# Nanobody edits against a Collimonas universal stress protein

The target is a universal stress family protein from Collimonas, possibly a single domain of it.

Target sequence: MLKRILVAIDGSELGNNALRHGCALAKEQGCEIRALYINVDPFLAFPLLGVVYFQREQMLQAAAEQAAGVRAVALKVFDAFELRGDVQILDLQEKGKRVADLIREVSSRWNASVVVMGSHGLQGMQRLMLGSVAEHFLRIADCPVLIMKS

Starting nanobody (VHH): EVQLQASGGGFVQPGGSLRLSCAASGYTFSGDDVGWFRQAPGKEREFVSAIITLNRDFTYYADSVKGRFTISRDNSKNTVYLQMNSLRAEDTATYYCAPLDPDGDNTIESLAKYWGQGTQVTVSS

Folding the sequences together gives this model.
């Protein structure tokens, strides 16, 4: 029996669609739902860019604005399904940790019954089978995973 | 088969200019992060420039090209450009473009699968 559905979102249309499917399942089963967004420090993600410090504040502000937009979309999706879902935003600022590691930590601490995610993120890389987050998470997940391809 | 094709290279005199283009055949990559890299004979491949898109575009340059090169994006043509001005002999290299993944490993080795053939830039008098 499903008790808690964790949906990893990233602002992509595929991630938003994964959230809609997660919401449909939560509505049908009467279970709790949480949307999780991992806000990656841009300078942690792109170490080759470490020499351009004068843009750091602007880029961090843009990342914060993007996270706020992702939250707003997730809340609208919850409202459309008449659900009281939780939106959690976590900052990834730790070297050596990846997005999938944080998703696993949240899913484990929250005792998620299933994690729902898109097969790839914002990068519209043509014909990639799985994005790096989904590929990594499938290797480390400790619960069922639902991968949305569309 | 996901490759970004770099084009627009050629022969140019020192002080000259070239504009390189980066596009994916049959694929729309508007909003993707893109990096430019180059490799001179006998040297390792090195970072040149990147455009990173969040809610707006941010541009980055290696110190060796800053002030001379400009990266830009034209979404109407689904293309990223590298405008190279004030070219020097040491800019002679094969130039490559690749998509960048904020959640992935963006090392030279991991990006190699995206390079394609690259485009040759030769700067000599």
């Amino acid at each position: 029996m499903l008790k808690r559905i964790l949906v990893a979102i990233d602002g992509s249309e595929l991630g938003n669609n994964a959230l809609r499917h997660g919401c449909a399942l939560a509505k049908e089963q009467g279970c709790e739902i949480r949307a999780l967004y991992i806000n990656v420090d841009p300078f942690l993600a792109f170490p080759l860019l470490g020499v351009v410090y004068f843009q750091r504040e602007q880029m961090l502000q843009a990342a914060a604005e993007q996270a706020a937009g992702v939250r707003a979309v997730a809340l609208k999706v919850f409202d459309a399904f008449e659900l009281r879902g939780d939106v959690q935003i976590l900052d990834l600022q730790e070297k050596g940790k990846r997005v999938a590691d944080l998703i696993r930590e949240v899913s484990s601490r929250w005792n998620a019954s299933v994690v729902v995610m898109g097969s790839h993120g914002l990068q519209g890389m043509q014909r990639l089978m799985l994005g790096s987050v989904a590929e990594h998470f499938l290797r480390i997940a400790d619960c069922p995973v639902l991968i949305m391809k569309s | 088969e996901v490759q970004l094709q770099a084009s627009g290279g050629g022969f140019v005199q020192p002080g000259g200019s070239l504009r390189l283009s980066c596009a994916a055949s049959g694929y729309t990559f508007s909003g993707d992060d893109v990096g430019w890299f180059r490799q001179a004979p006998g040297k390792e491949r090195e970072f040149v420039s990147a455009i990173i898109t969040l809610n707006r575009d941010f541009t980055y340059y290696a110190d060796s090209v800053k002030g001379r090169f400009t990266i830009s994006r034209d979404n109407s043509k689904n293309t990223v450009y590298l405008q190279m001005n004030s070219l020097r002999a040491e800019d002679t290299a094969t130039y490559y473009c690749a998509p960048l993944d904020p959640d992935g490993d963006n090392t030279i080795e991991s990006l190699a699968k995206y390079w394609g053939q690259g485009t040759q830039v030769t700067v000599s008098s």

The site combines a hydrophobic helical stretch around target Phe46 and Leu49, a helix face bearing Met59, Ala62 and Glu65, and loops carrying Arg98 and Met125. Numbering is sequential along each chain, with no antibody scheme applied. All structures and effects come from computational prediction, and none is confirmed by experiment. Each trial edits the best design so far, called the current lead, and is compared with it.

## Trial 1: Asn55 to Ser, Gly104 to Pro

Asn55 in CDR2 touches target Ala62 and hydrogen-bonds to Glu65, while Gly104 in CDR3 grazes target Arg98 and Ser132. The variant ranks about level and is not kept. Ser55 preserves the asparagine's contacts and Pro104 meets target Leu44, but losses elsewhere, including binder Arg56's salt bridge to target Glu65, may offset any gain.

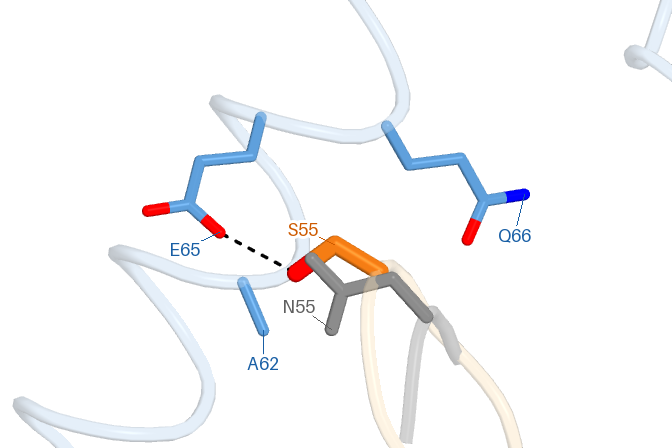
Asn55 to Ser near target Ala62 and Glu65, with the old side chain gray, the new one orange and target residues blue. Throughout, dashed lines are the polar contacts of just the one model drawn; the text counts only contacts that most of the models share.

## Trial 2: Tyr27 to Leu

Tyr27 in CDR1 rests against target Met125 and hydrogen-bonds to its backbone. The edit ranks lower, with no reliable pose. Leucine has neither the ring nor the hydroxyl, and either could matter.

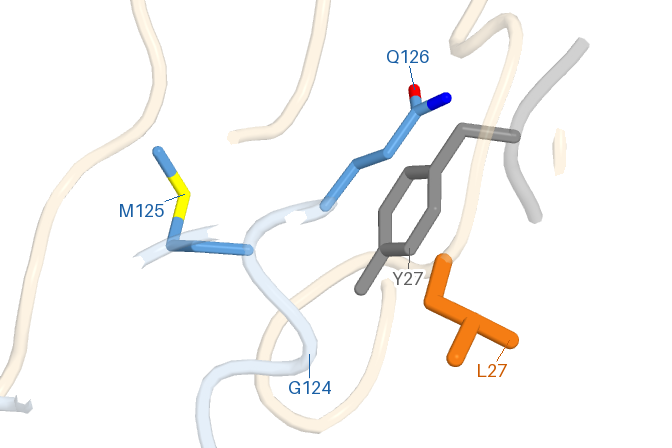
Tyr27 to Leu near target Gly124, Met125 and Gln126.

## Trial 3: Asp101 to Glu

Asp101 in CDR3 hydrogen-bonds to target Ser132. Glutamate comes out ahead in the prediction and is carried forward. It forms a salt bridge with target Arg98, probably because the extra methylene extends the charge's reach. The pose shifts: binder Asp103 now also packs against that arginine, while binder Asp32 and Asp33 lose contacts around target Gln123 and Gly124.

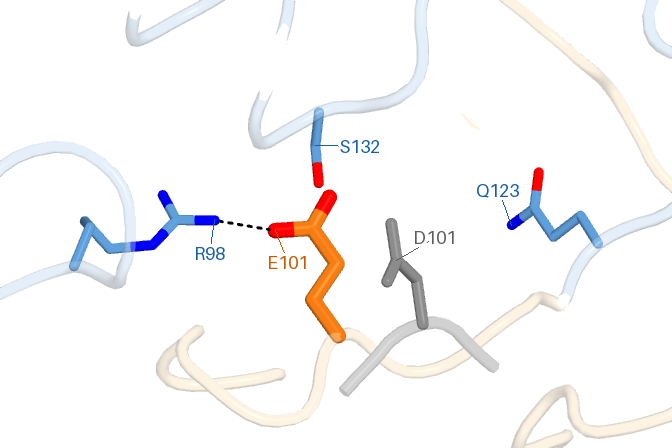
Asp101 to Glu with target Arg98, Gln123 and Ser132.

## Trial 4: Thr28 to Ser

Thr28 in CDR1 only brushes target Gln123, Gly124 and Met125. The ranking is essentially unchanged, so the current lead stays. Serine is similarly peripheral, suggesting that the methyl group contributes little here.

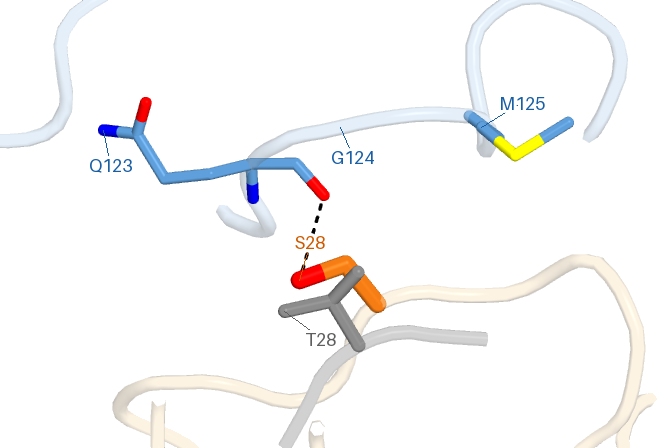
Thr28 to Ser beside target Gln123, Gly124 and Met125.

## Trial 5: Ile52 to Leu, Asp103 to Val

Ile52 in CDR2 lies against target Phe46 and Met59. Asp103 in CDR3 makes a salt bridge with target Arg98 and hydrogen bonds with Arg98 and Val99. Together the edits rank far worse and leave the pose uncertain. Valine cannot replace the carboxylate's polar bonds, though reshaping position 52 may also contribute.

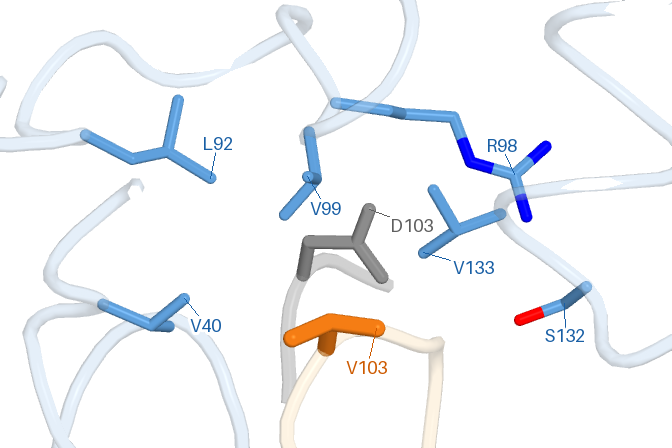
Asp103 to Val near target Arg98 and Val99.

## Trial 6: Phe58 to Asp

Phe58 in CDR2 covers target Gln58, Met59 and Ala62. Aspartate falls far behind in the prediction, without a dependable pose. A small, charged side chain is probably a poor substitute for a ring on this largely nonpolar surface.

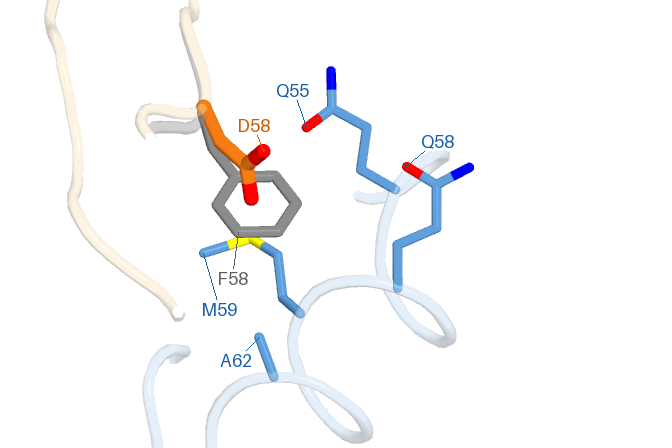
Phe58 to Asp beside target Gln58, Met59 and Ala62.

## Trial 7: Asp105 to Arg

Asp105 in CDR3 makes only glancing contact with target Ala45. The charge reversal ranks lower. Arg105 lies close to target Arg98, so repulsion may outweigh a new contact between binder Tyr60 and target Val52.

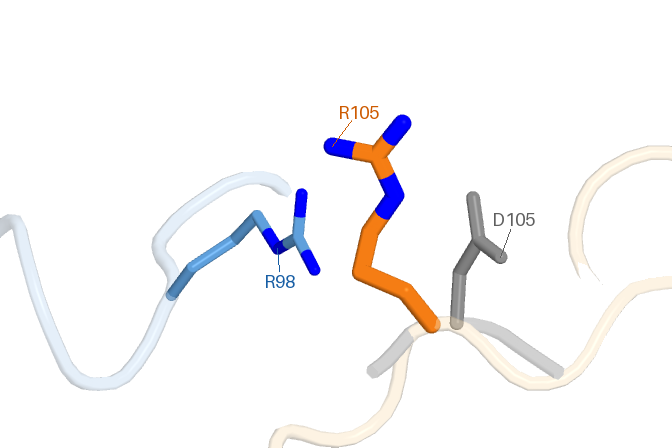
Asp105 to Arg near target Arg98.

## Trial 8: Gly104 to Ser

Gly104 sits at the fringe of target Ala45 and Arg98. Serine ranks much lower, and no convincing pose emerges. The contacts do not explain this, and a simple need for glycine is doubtful because proline was tolerated in trial 1, on an earlier design.

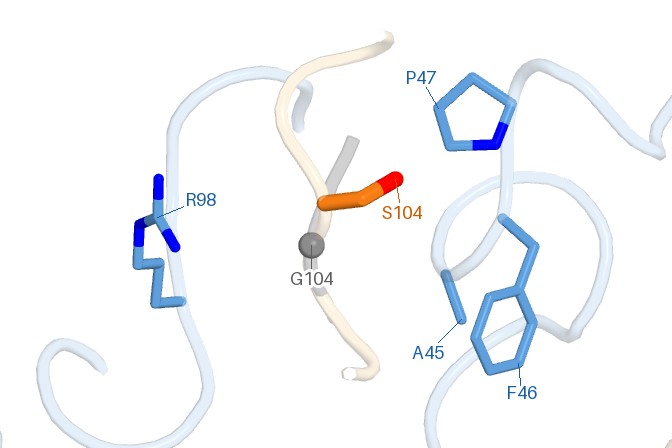
Gly104 to Ser near target Ala45, Phe46 and Arg98.

## Trial 9: Asn55 to Gly, Glu101 to Asp, Asp103 to Ser

Asn55 hydrogen-bonds to target Glu65, and both CDR3 acids pair with target Arg98. The combination ranks worse, with its placement unresolved. Shortening one acid and removing the other plausibly weakens the predicted hold on Arg98, but glycine also gives up the side-chain bond to Glu65.

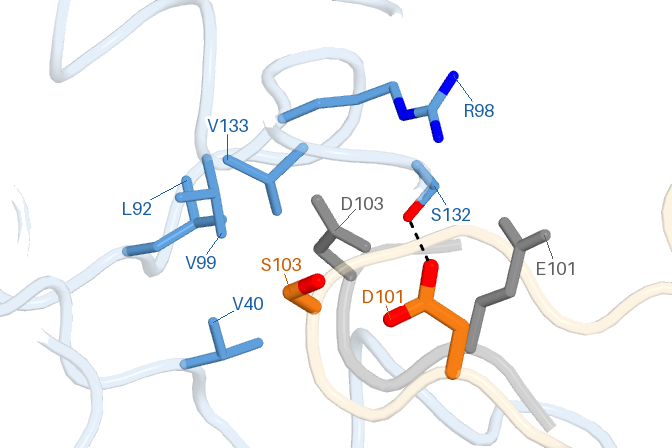
Asp103 to Ser and Glu101 to Asp around target Arg98, Val99 and Ser132.

## Trial 10: Leu54 to Phe

Leu54 in CDR2 nestles against target Met59 and Ala62. With phenylalanine the design ranks far lower and has no trustworthy pose. Both residues are hydrophobic, so the rigid ring is probably too bulky for this spot.

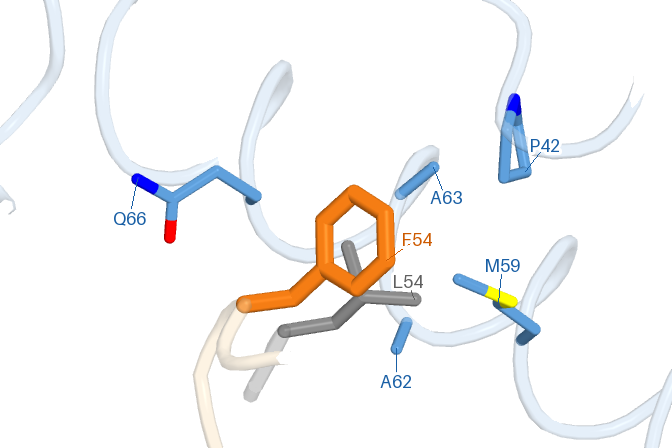
Leu54 to Phe among target Pro42, Met59, Ala62 and Ala63.

## Trial 11: Gly31 to Thr, Phe58 to Tyr

Gly31 in CDR1 skims target Leu122, and Phe58 lies over target Gln58, Met59 and Ala62. The pair comes out far behind in the prediction, lacking a settled pose. Either the added hydroxyl fits badly or threonine disturbs CDR1; the trial cannot separate them.

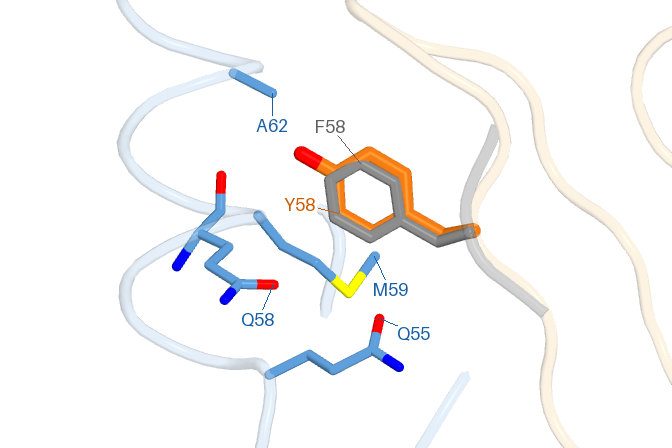
Phe58 to Tyr beside target Gln58, Met59 and Ala62.

## Trial 12: Phe58 to Arg

Phe58 again starts against target Gln58, Met59 and Ala62. Arginine ranks far worse and cannot be placed reliably. With either charge faring badly, this patch appears to favor a nonpolar ring.

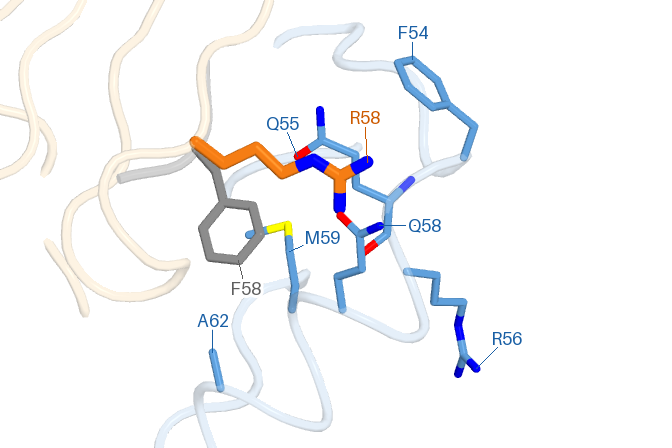
Phe58 to Arg near target Gln55, Gln58, Met59 and Ala62.

## Trial 13: Gly31 to Asn, Leu54 to Phe, Asp103 to Asn

Gly31 is marginally near target Leu122, Leu54 contacts target Met59 and Ala62, and Asp103 engages target Arg98 and Val99. This variant ranks much lower, its pose unclear. Phe54 alone caused a large drop, so little can be learned about the asparagines.

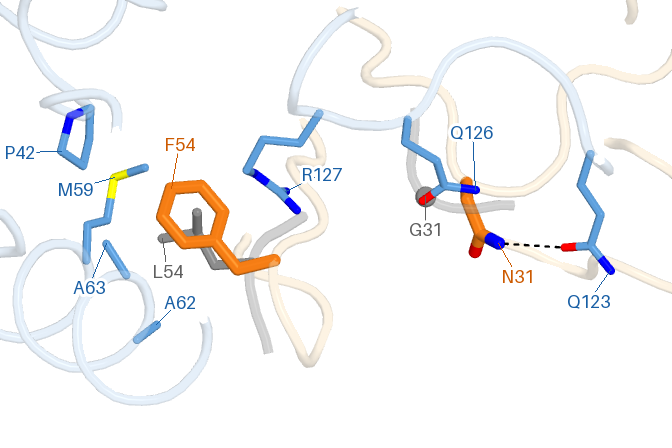
Leu54 to Phe and Gly31 to Asn with target Met59, Ala62, Gln123 and Gln126.

## Trial 14: Asn55 to Phe, Phe58 to Val, Gly104 to Asn

Asn55 bonds to target Glu65, Phe58 covers the same helix, and Gly104 grazes target Ala45 and Arg98. The result ranks far worse, with no credible pose. Losing the hydrogen bond, shrinking the nonpolar contact and altering CDR3 could each be responsible.

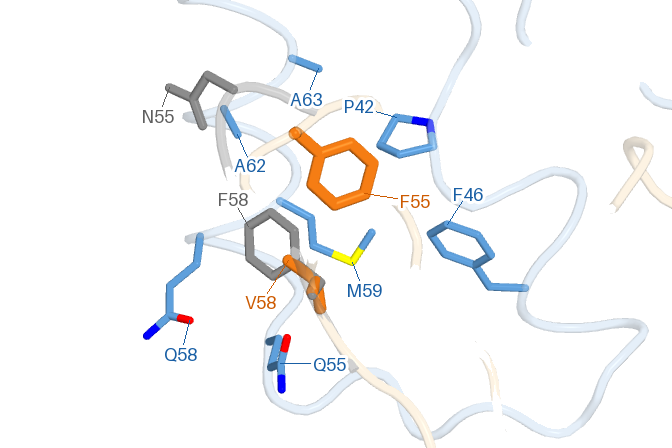
Asn55 to Phe and Phe58 to Val along target Gln58, Met59 and Ala62.

## Trial 15: Pro102 to Asn, Asp103 to Gly, Asp105 to Asn

In CDR3, Pro102 lightly touches target Val40, Leu44 and Ala45, Asp103 holds target Arg98 and Val99, and Asp105 brushes target Ala45. The edits come out far behind in the prediction and yield no firm pose. They remove negative charge near Arg98 and probably loosen the loop.

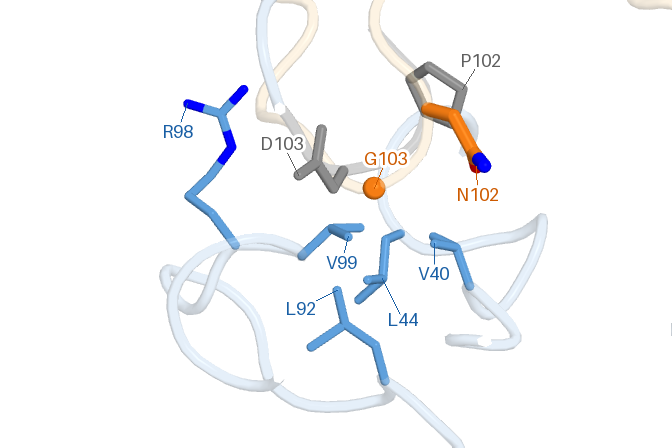
Asp103 to Gly and Pro102 to Asn near target Val40, Leu44, Arg98 and Val99.

## Trial 16: Leu54 to Ile, Asn106 to Trp

Leu54 contacts target Met59 and Ala62, while Asn106 in CDR3 scarcely reaches target Ala45. The pair ranks higher and becomes the current lead. Ile54 adds target Ala63 to leucine's contacts, and Trp106 spreads across target Ala45, Phe46, Leu48 and Leu49. Elsewhere, binder Arg56 gains a salt bridge with target Glu65. The indole's coverage of a hydrophobic patch is a likely reason, though neither edit is tested alone.

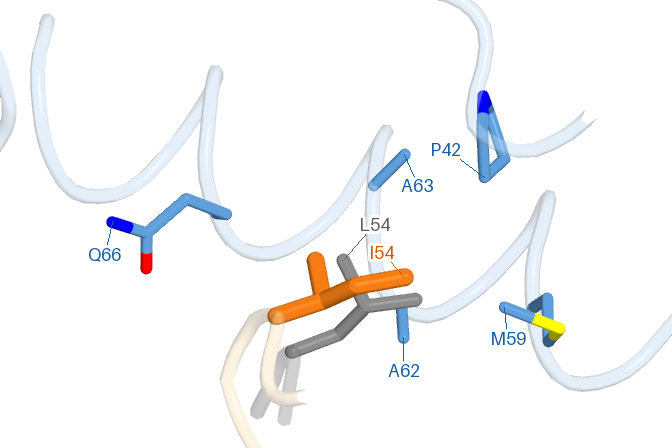
Leu54 to Ile among target Pro42, Met59, Ala62 and Ala63.

## Trial 17: Thr28 to Ser, Asp32 to Phe, Ala50 to Met

Thr28 now packs against target Met125, Asp32 in CDR1 has no stable partner, and Ala50 in CDR2 just reaches target Leu49. This set ranks better and is kept. Met50 reaches target Phe46, Val51 and Phe54, Ser28 meets target His120, and Phe32 still lacks a steady contact. Binder Tyr60 trades target Phe46 and Met59 for Phe54. Methionine filling nonpolar space is a plausible cause, but it is not isolated.

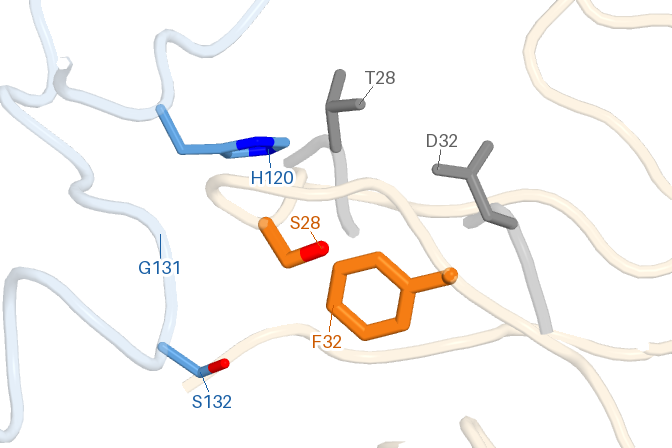
Thr28 to Ser and Asp32 to Phe near target His120, Gly131 and Ser132.

## Final design

The best design overall carries Ser28, Phe32, Met50, Ile54, Glu101 and Trp106. It ranks far higher than the start, and its predicted interface is moderately confident.

Final sequence: EVQLQASGGGFVQPGGSLRLSCAASGYSFSGFDVGWFRQAPGKEREFVSMIITINRDFTYYADSVKGRFTISRDNSKNTVYLQMNSLRAEDTATYYCAPLEPDGDWTIESLAKYWGQGTQVTVSS

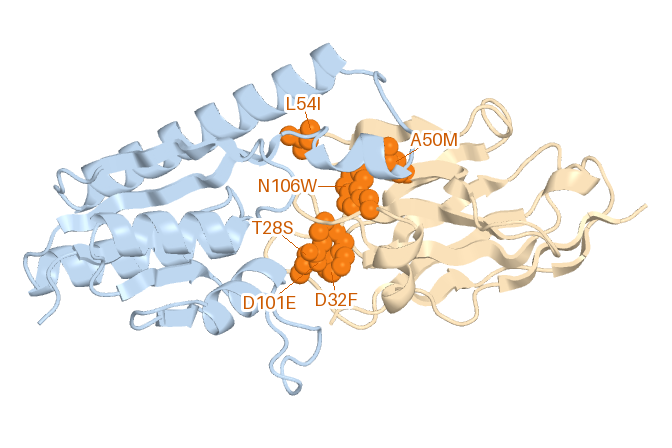
The final complex, with the target pale blue, the binder pale orange and side chains that differ from the start as orange spheres.

## What this target wants

The predictions favor broad hydrophobic coverage of target Phe46 and its neighbors, supplied by binder Met50, Ile52 and Trp106, with framework Phe37, Phe47 and Tyr60 alongside. Against target Met59 and Ala62, they favor phenylalanine at binder position 58, a branched aliphatic residue at 54, and a small polar residue at 55 to reach target Glu65. Target Arg98 is best met by acids, Glu101 and Asp103 in the binder, although position 103 is never changed alone. Binder Tyr27, which ends up against target His120, is also worth keeping.

On the binder, the predictions argue against a charge at 58, phenylalanine at 54, leucine at 27, serine at 104 and arginine at 105.